Fitting a helical minibinder to XkdR

A patch of oily strand residues bordered by both acidic and basic side chains poses a double problem: a binder has to cover the hydrophobic surface while accommodating the charges around it. Here that patch belongs to the bacterial phage-like element PBSX protein XkdR, and the binder has 80 residues.

Target sequence: MRLSEAIKHLAVGAVDAESPVELLPAEVVSVSPVEIKLKENSKLIIPEDAIIIPKRMQSGGDDALEPGDRLMTAALTGGQSFFILDKV

Starting binder: STIKEQFILLNAEIIKYIAMGNVEKAVEVIKEFVKKLKQVPDEKERDRYLRTLESIIEGAAPNKKETEFYLNLVKELLNQ

This is the structural model for those sequences.
Amino acid sequence: MRLSEAIKHLAVGAVDAESPVELLPAEVVSVSPVEIKLKENSKLIIPEDAIIIPKRMQSGGDDALEPGDRLMTAALTGGQSFFILDKV
Amino acid sequence: STIKEQFILLNAEIIKYIAMGNVEKAVEVIKEFVKKLKQVPDEKERDRYLRTLESIIEGAAPNKKETEFYLNLVKELLNQ
Repeated sequence: MRLSEAIKHLAVGAVDAESPVELLPAEVVSVSPVEIKLKENSKLIIPEDAIIIPKRMQSGGDDALEPGDRLMTAALTGGQSFFILDKV
Repeated sequence: STIKEQFILLNAEIIKYIAMGNVEKAVEVIKEFVKKLKQVPDEKERDRYLRTLESIIEGAAPNKKETEFYLNLVKELLNQ
């Protein structure tokens, strides 16, 4: 199998039992405070204190979040921290 | 994949290696990030990706010394 060698590398990379970072699409539910919901499970609301929000997207920033914005996030360490990576 | 998607993936890898304490791999991916950043023609778009990386480093690094190490690395790479 030729094209699958990169995928096999990914499978071997999970050696030390730590969860990999997951890419999770999300949507902004509210601002002030910021809350997001995951596209996979729209009943799960992530509160602001679990979100790393780039300064540009914080209140007063050049790209401040608005309700309905679609996001790509990275979940770290079993989903306890969510990094907003970009609007999508 | 689009350029935006490529930066999303690079940021995810940087978060991973910083969280794992794998400084050598984190440095490798940050170098790739900055190399790709320099290939983006639009200045506002480059600034957007750079600011996101800075926030990622500040959020993922375990202490102030490592935060400063990675932020200074980014500055040095941008000046090359």

Every structure and outcome below reflects how a prediction model sees the interface, with nothing measured in a lab.

At the start, the binder's first and third helices lie across the target's M72, L76, F83 and L85, with target R56 and D86 at the margins. Each round alters the best design so far and is compared with it. Substitutions always refer to the binder.

What does K4N + D47K do to the starting design?

Result: Predicted affinity falls sharply. In helix 1, K4 rests against the target's D86 and hydrogen-bonds to its K87 backbone. Asparagine trades these contacts for a hydrogen bond to D86. Binder position 47 has no stable target contact either way, so K4N is the likelier cause, though it is not tested alone.

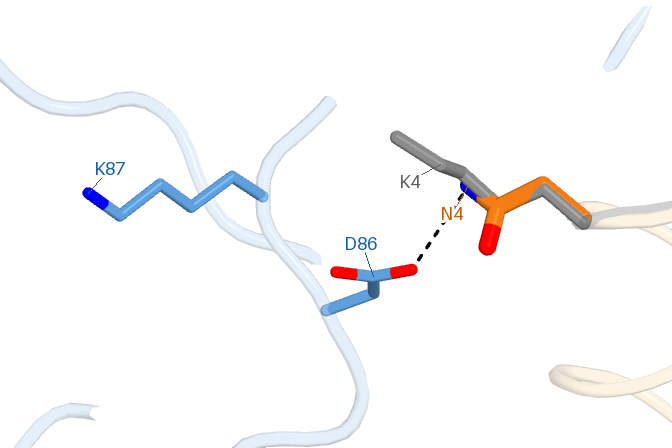
K4N beside target D86 and K87, with the old binder overlaid on the new pose; close-ups show old side chains in gray, new ones in orange and target residues in blue. Throughout, dashed lines are the polar contacts of just the one model drawn; only those that persist from model to model count as bonds in the text.

How does R48H + I56Y fare in helix 3?

Result: This is a much poorer predicted binder. The binder's R48 forms a salt bridge with target D86, while I56 sits against target F83 and L85. The variant cannot be placed reliably, so a lost charge pair and crowding by tyrosine are only possible explanations.

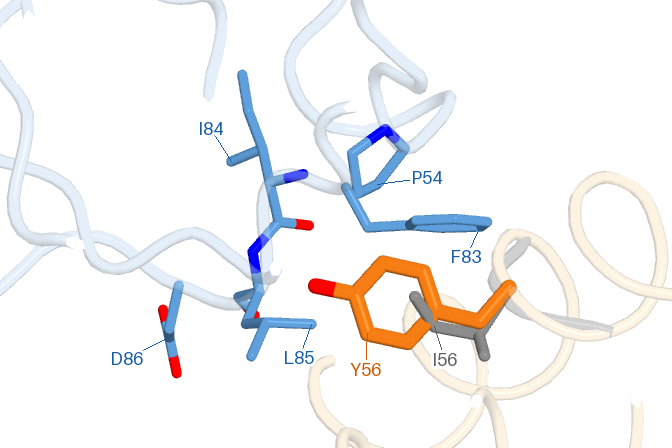
I56Y overlaid on the earlier pose, near target P54, F83 and L85.

What about K4I alone?

Result: Predicted affinity falls. Isoleucine still leans on target D86, but the hydrogen bond to the K87 backbone disappears. The binder shifts, its I15 reaching target V21 and its S55 leaving target P54. Lysine's amino group probably supplies something that a hydrocarbon side chain cannot.

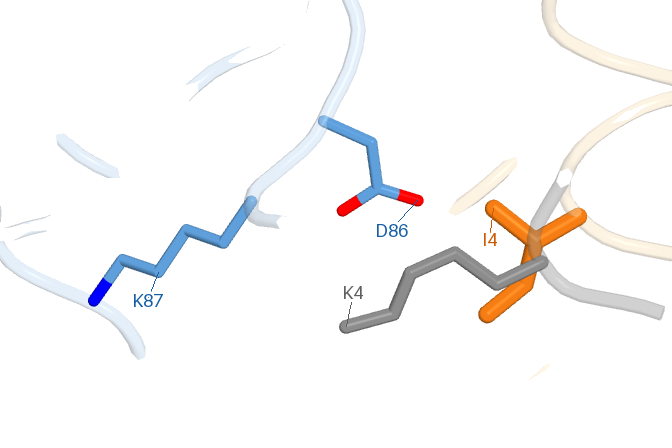
K4I beside target D86 and K87.

What happens with I8F + K16L in helix 1?

Result: By the model, binding is far less likely. The binder's I8 nestles among target M72, L85 and D86, whereas K16 only grazes target V21. No dependable pose emerges for the variant. A rigid ring may overfill the space at position 8, but the two effects are not separated.

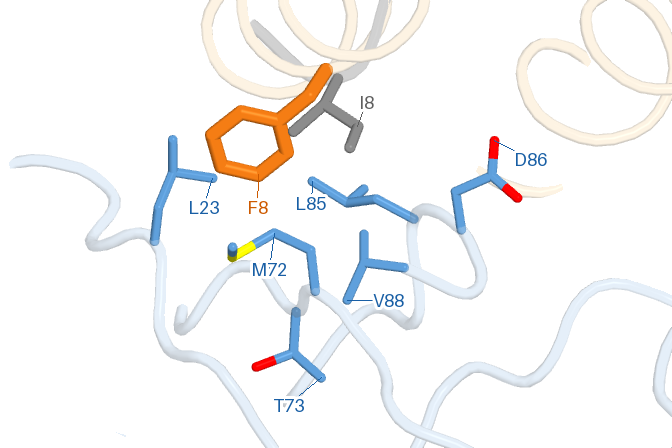
I8F overlaid on the earlier pose, near target L23, M72, L85 and D86.

How does helix 3 take R51Y + I56E?

Result: Predicted affinity drops steeply. Beforehand, R51 just brushes target R56, and I56 covers target F83 and L85. Afterward, the binder's placement is uncertain. Burying glutamate's charge against those oily residues would plausibly be costly, although the tyrosine may contribute too.

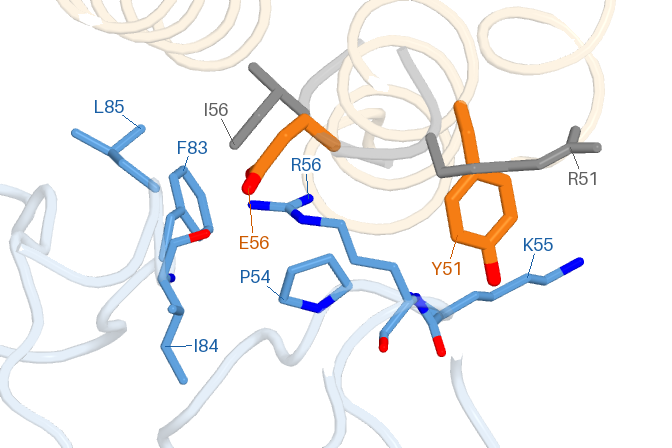
R51Y + I56E with target P54, K55, R56, F83 and L85.

Where does K16Q + G59F lead?

Result: It gives a much poorer predicted binder. Glutamine, like lysine, hardly meets target V21. In helix 3, phenylalanine presses on target I52 and F83, which glycine only skims. The binder's I15 and A60 lose F83, however, and its S55 moves from target P54 to F83. The ring seems to gain its contacts at its neighbors' expense.

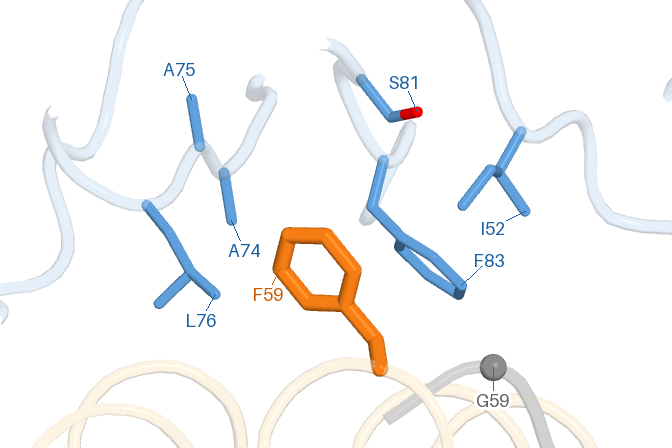
G59F among target I52, L76 and F83.

What is the effect of A12L + I15Y in helix 1?

Result: The model rates binding far less likely. The binder's A12 lies at the fringe of target V21 and L23, and I15 rests on target L76 and F83. Enlarging both may crowd this helix face, but there is no trustworthy pose to confirm that or single out either substitution.

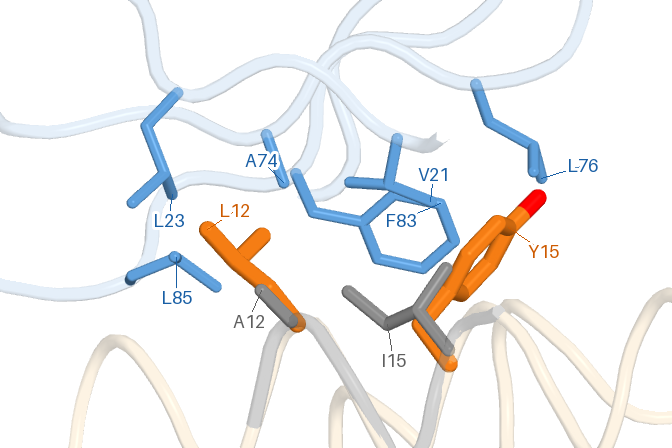
A12L + I15Y overlaid on the earlier pose, near target V21, L23, L76 and F83.

How about I8V + G59S?

Result: Predicted affinity falls a long way. The shorter valine keeps target L85 but loses M72 and D86. Serine meets target I52 and F83, while the binder's I56 loses F83. Thinner packing at position 8 and a polar group against oily surface could both matter.

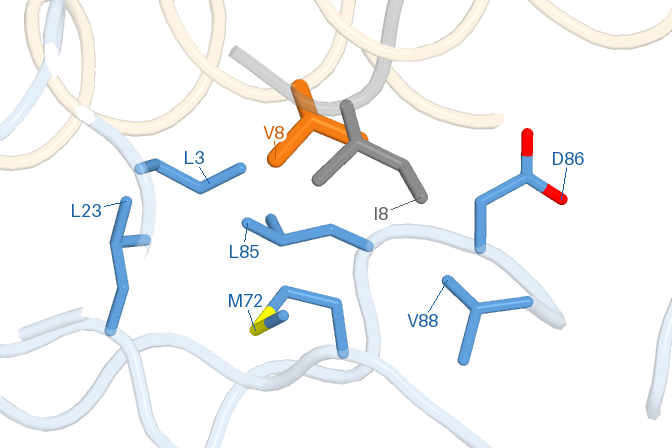
I8V with target L23, M72, L85 and D86.

What comes of K4E + I56Y?

Result: The variant is a far poorer predicted binder. Glutamate would put a negative charge beside target D86 and cannot donate lysine's hydrogen bond to the K87 backbone. Tyrosine again adds bulk over target F83 and L85. Either could be responsible, and the model settles on no convincing arrangement.

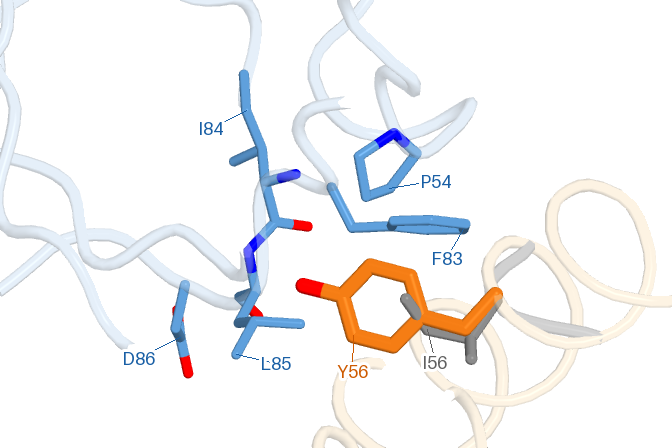
I56Y overlaid on the earlier pose, beside target F83, L85 and D86.

What does Y49H + I56V do in helix 3?

Result: Predicted affinity rises, and both substitutions carry forward. Histidine, like tyrosine, only grazes target D86. Valine touches target F83 and L85 more lightly than isoleucine does, the pose shifts, and the binder's I15 gains target V21. A smaller residue at 56 may let the helices settle more comfortably, though neither substitution is tested alone.

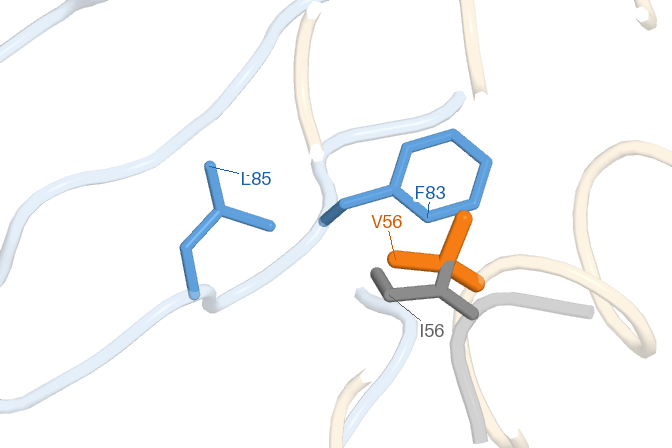
I56V beside target F83 and L85.

How does I15W fare on its own?

Result: Binding becomes far less likely, by the model. In the best design so far, I15 lies against target V21 and F83. With tryptophan there is no reliable placement, perhaps because its fused rings are too large for this part of the interface.

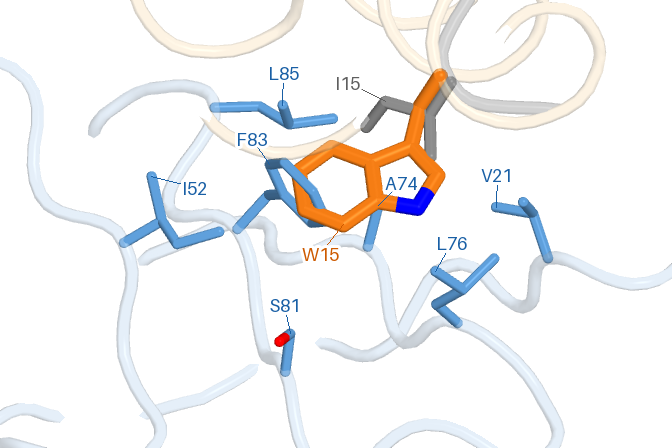
I15W overlaid on the earlier pose, among target V21, L76 and F83.

What happens with K4E + M20K, at opposite ends of helix 1?

Result: This is a poorer predicted binder. Glutamate loses the hydrogen bond to target K87 and scarcely reaches D86, consistent with repulsion between acids. M20 rests on target P20, whereas lysine merely skims target E18 and S19. The binder's A12 also leaves target L23, so the helix appears loosened along its length.

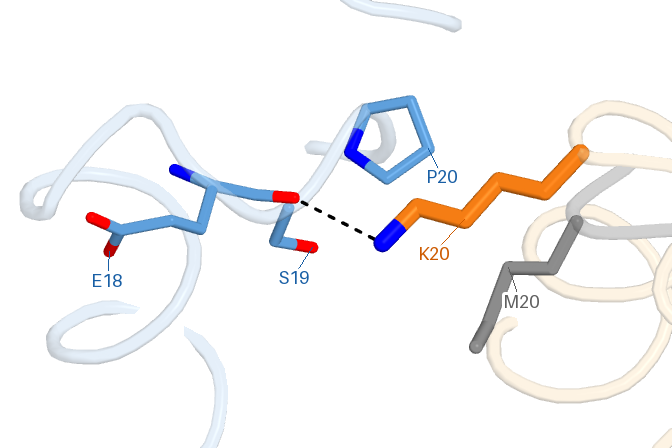
M20K near target E18, S19 and P20.

What does the charge reversal R51D do?

Result: It makes a better predicted binder and is kept. Arginine in helix 3 hardly engages the target's K55 and R56, which share its positive charge. Aspartate tucks against target P54, K55 and R56, hydrogen-bonds to the K55 and R56 backbone, and forms a salt bridge with R56. A short carboxylate suits the exposed amide groups at the start of a target helix, which, together with the charge pairing, probably explains the gain.

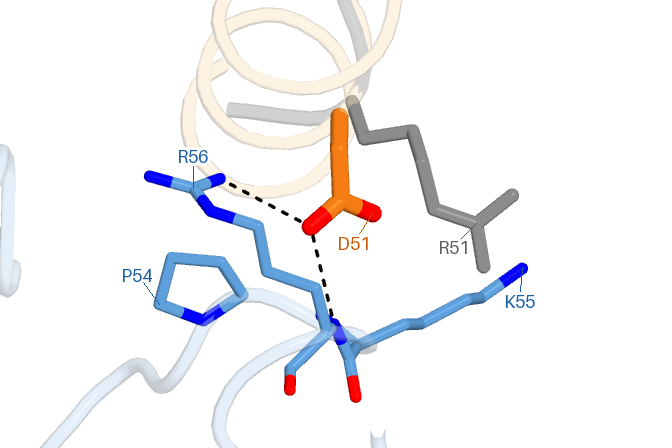
R51D with target P54, K55 and R56.

How does helix 3 respond to V56M + A60F?

Result: Predicted affinity falls heavily. Methionine sits more firmly on target F83 than valine does, and phenylalanine adds target L76 to alanine's F83 contact. Meanwhile the binder's I15 loses both of those residues, and its N11 loses target L85. Extra bulk on helix 3 may be displacing helix 1.

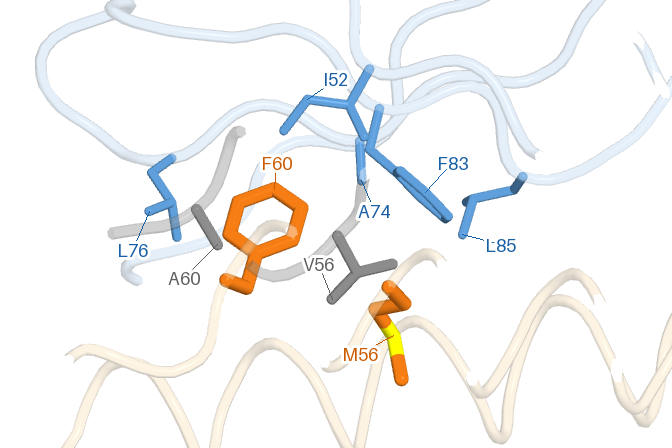
V56M + A60F with target L76, F83 and L85.

What about I15Y + R48D?

Result: Predicted affinity is about unchanged, and the pair is not kept. Tyrosine retains isoleucine's contacts with target V21, L76 and F83 and adds A74 and A75, so a ring can fit here, although the binder's A12 loses target L23. Aspartate preserves position 48's backbone hydrogen bond to target R56 but sits near the like-charged target D62, which pairs with the binder's K44. Gains and losses may cancel.

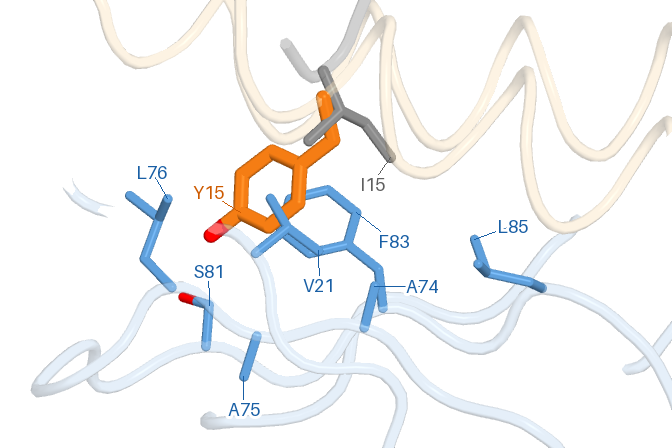
I15Y among target V21, A74, A75, L76 and F83.

Where does A12V + H49Y lead?

Result: The model finds binding about equally likely, so neither substitution carries forward. Valine adds target V21 to alanine's L23 contact, while the binder's I8, N11 and K16 lose target L23, L85 and V21, respectively. Position 49 still only brushes target D86. Restoring tyrosine without a net cost hints that I56V matters more in the earlier pair, though A12V clouds the comparison.

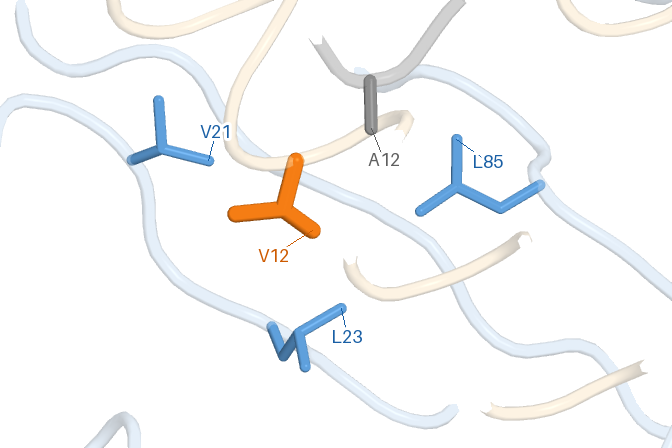
A12V beside target V21, L23 and L85.

What does T67V do in helix 4?

Result: Predicted affinity holds roughly level, and threonine stays. Neither side chain makes lasting contact with the target. The binder's I15 loses target L76, a change that the contacts at position 67 do not explain.

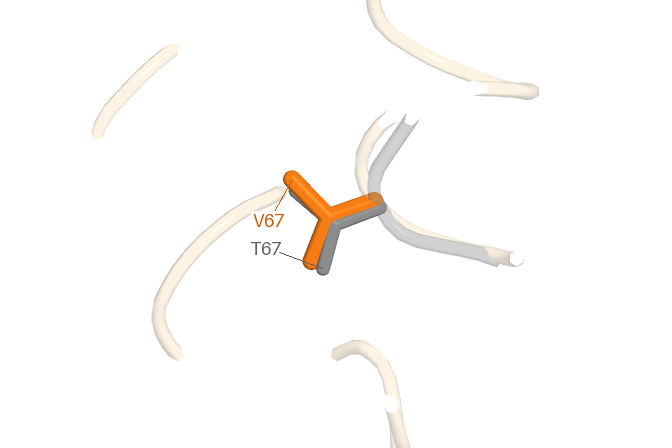
T67V with the old binder overlaid on the new pose and no target residue near enough to draw.

How does R48M + S55T fare in helix 3?

Result: It is a comparable predicted binder and is not adopted. Methionine keeps arginine's packing and backbone hydrogen bond with target R56, suggesting that these need no charge at position 48. Threonine adds target I52 to serine's P54 contact, and the binder's T52 gains a hydrogen bond to the target's L85 backbone, without evident benefit.

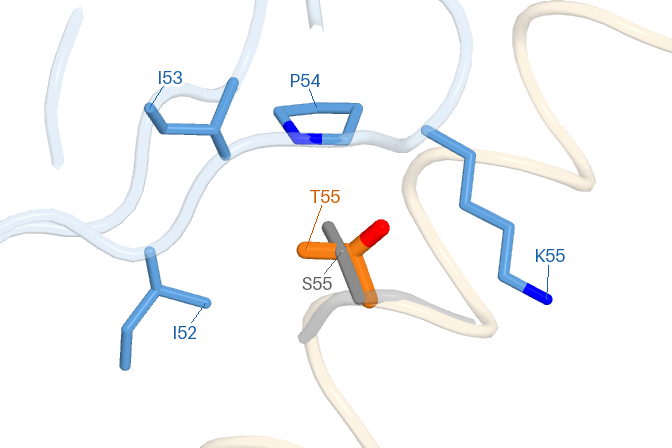
S55T near target I52, I53, P54 and K55.

The best design overall carries Y49H + R51D + I56V. It is a far better predicted binder than the start, and its interface is modelled with confidence.

Final binder: STIKEQFILLNAEIIKYIAMGNVEKAVEVIKEFVKKLKQVPDEKERDRHLDTLESVIEGAAPNKKETEFYLNLVKELLNQ

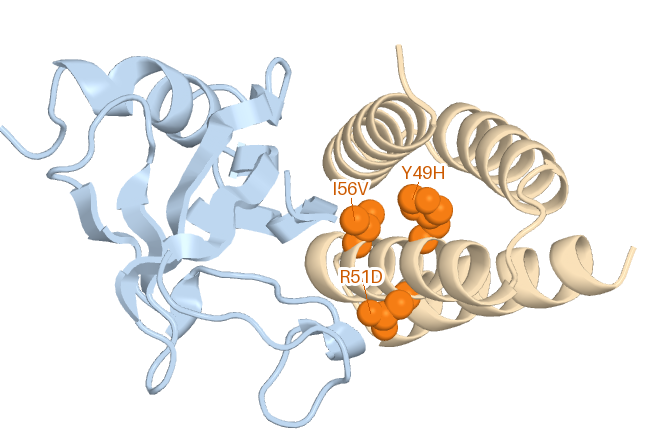
The whole final complex, with the target in pale blue, the binder in pale orange and side chains that differ from the start as orange spheres.

Against XkdR, the predictions favor medium-sized hydrophobic side chains in the center of the interface. On binder helix 1, I8 covers target L23, M72 and L85, and I15 covers target V21, L76 and F83, with support from the binder's N11, A12, K16 and M20. On helix 3, they favor small residues facing target F83: V56, G59 and A60.

At the margins, they favor matched polar groups: lysine at binder position 4 for target D86 and the K87 backbone, and aspartate at 51 for target K55 and R56. Binder positions 48, 49, 55 and 67 look more tolerant. The predictions argue against replacing K4 or putting tryptophan at 15. On the less direct evidence of paired substitutions, they also discourage resizing I8, putting an acid at 56, and adding bulk at 56, 59 or 60.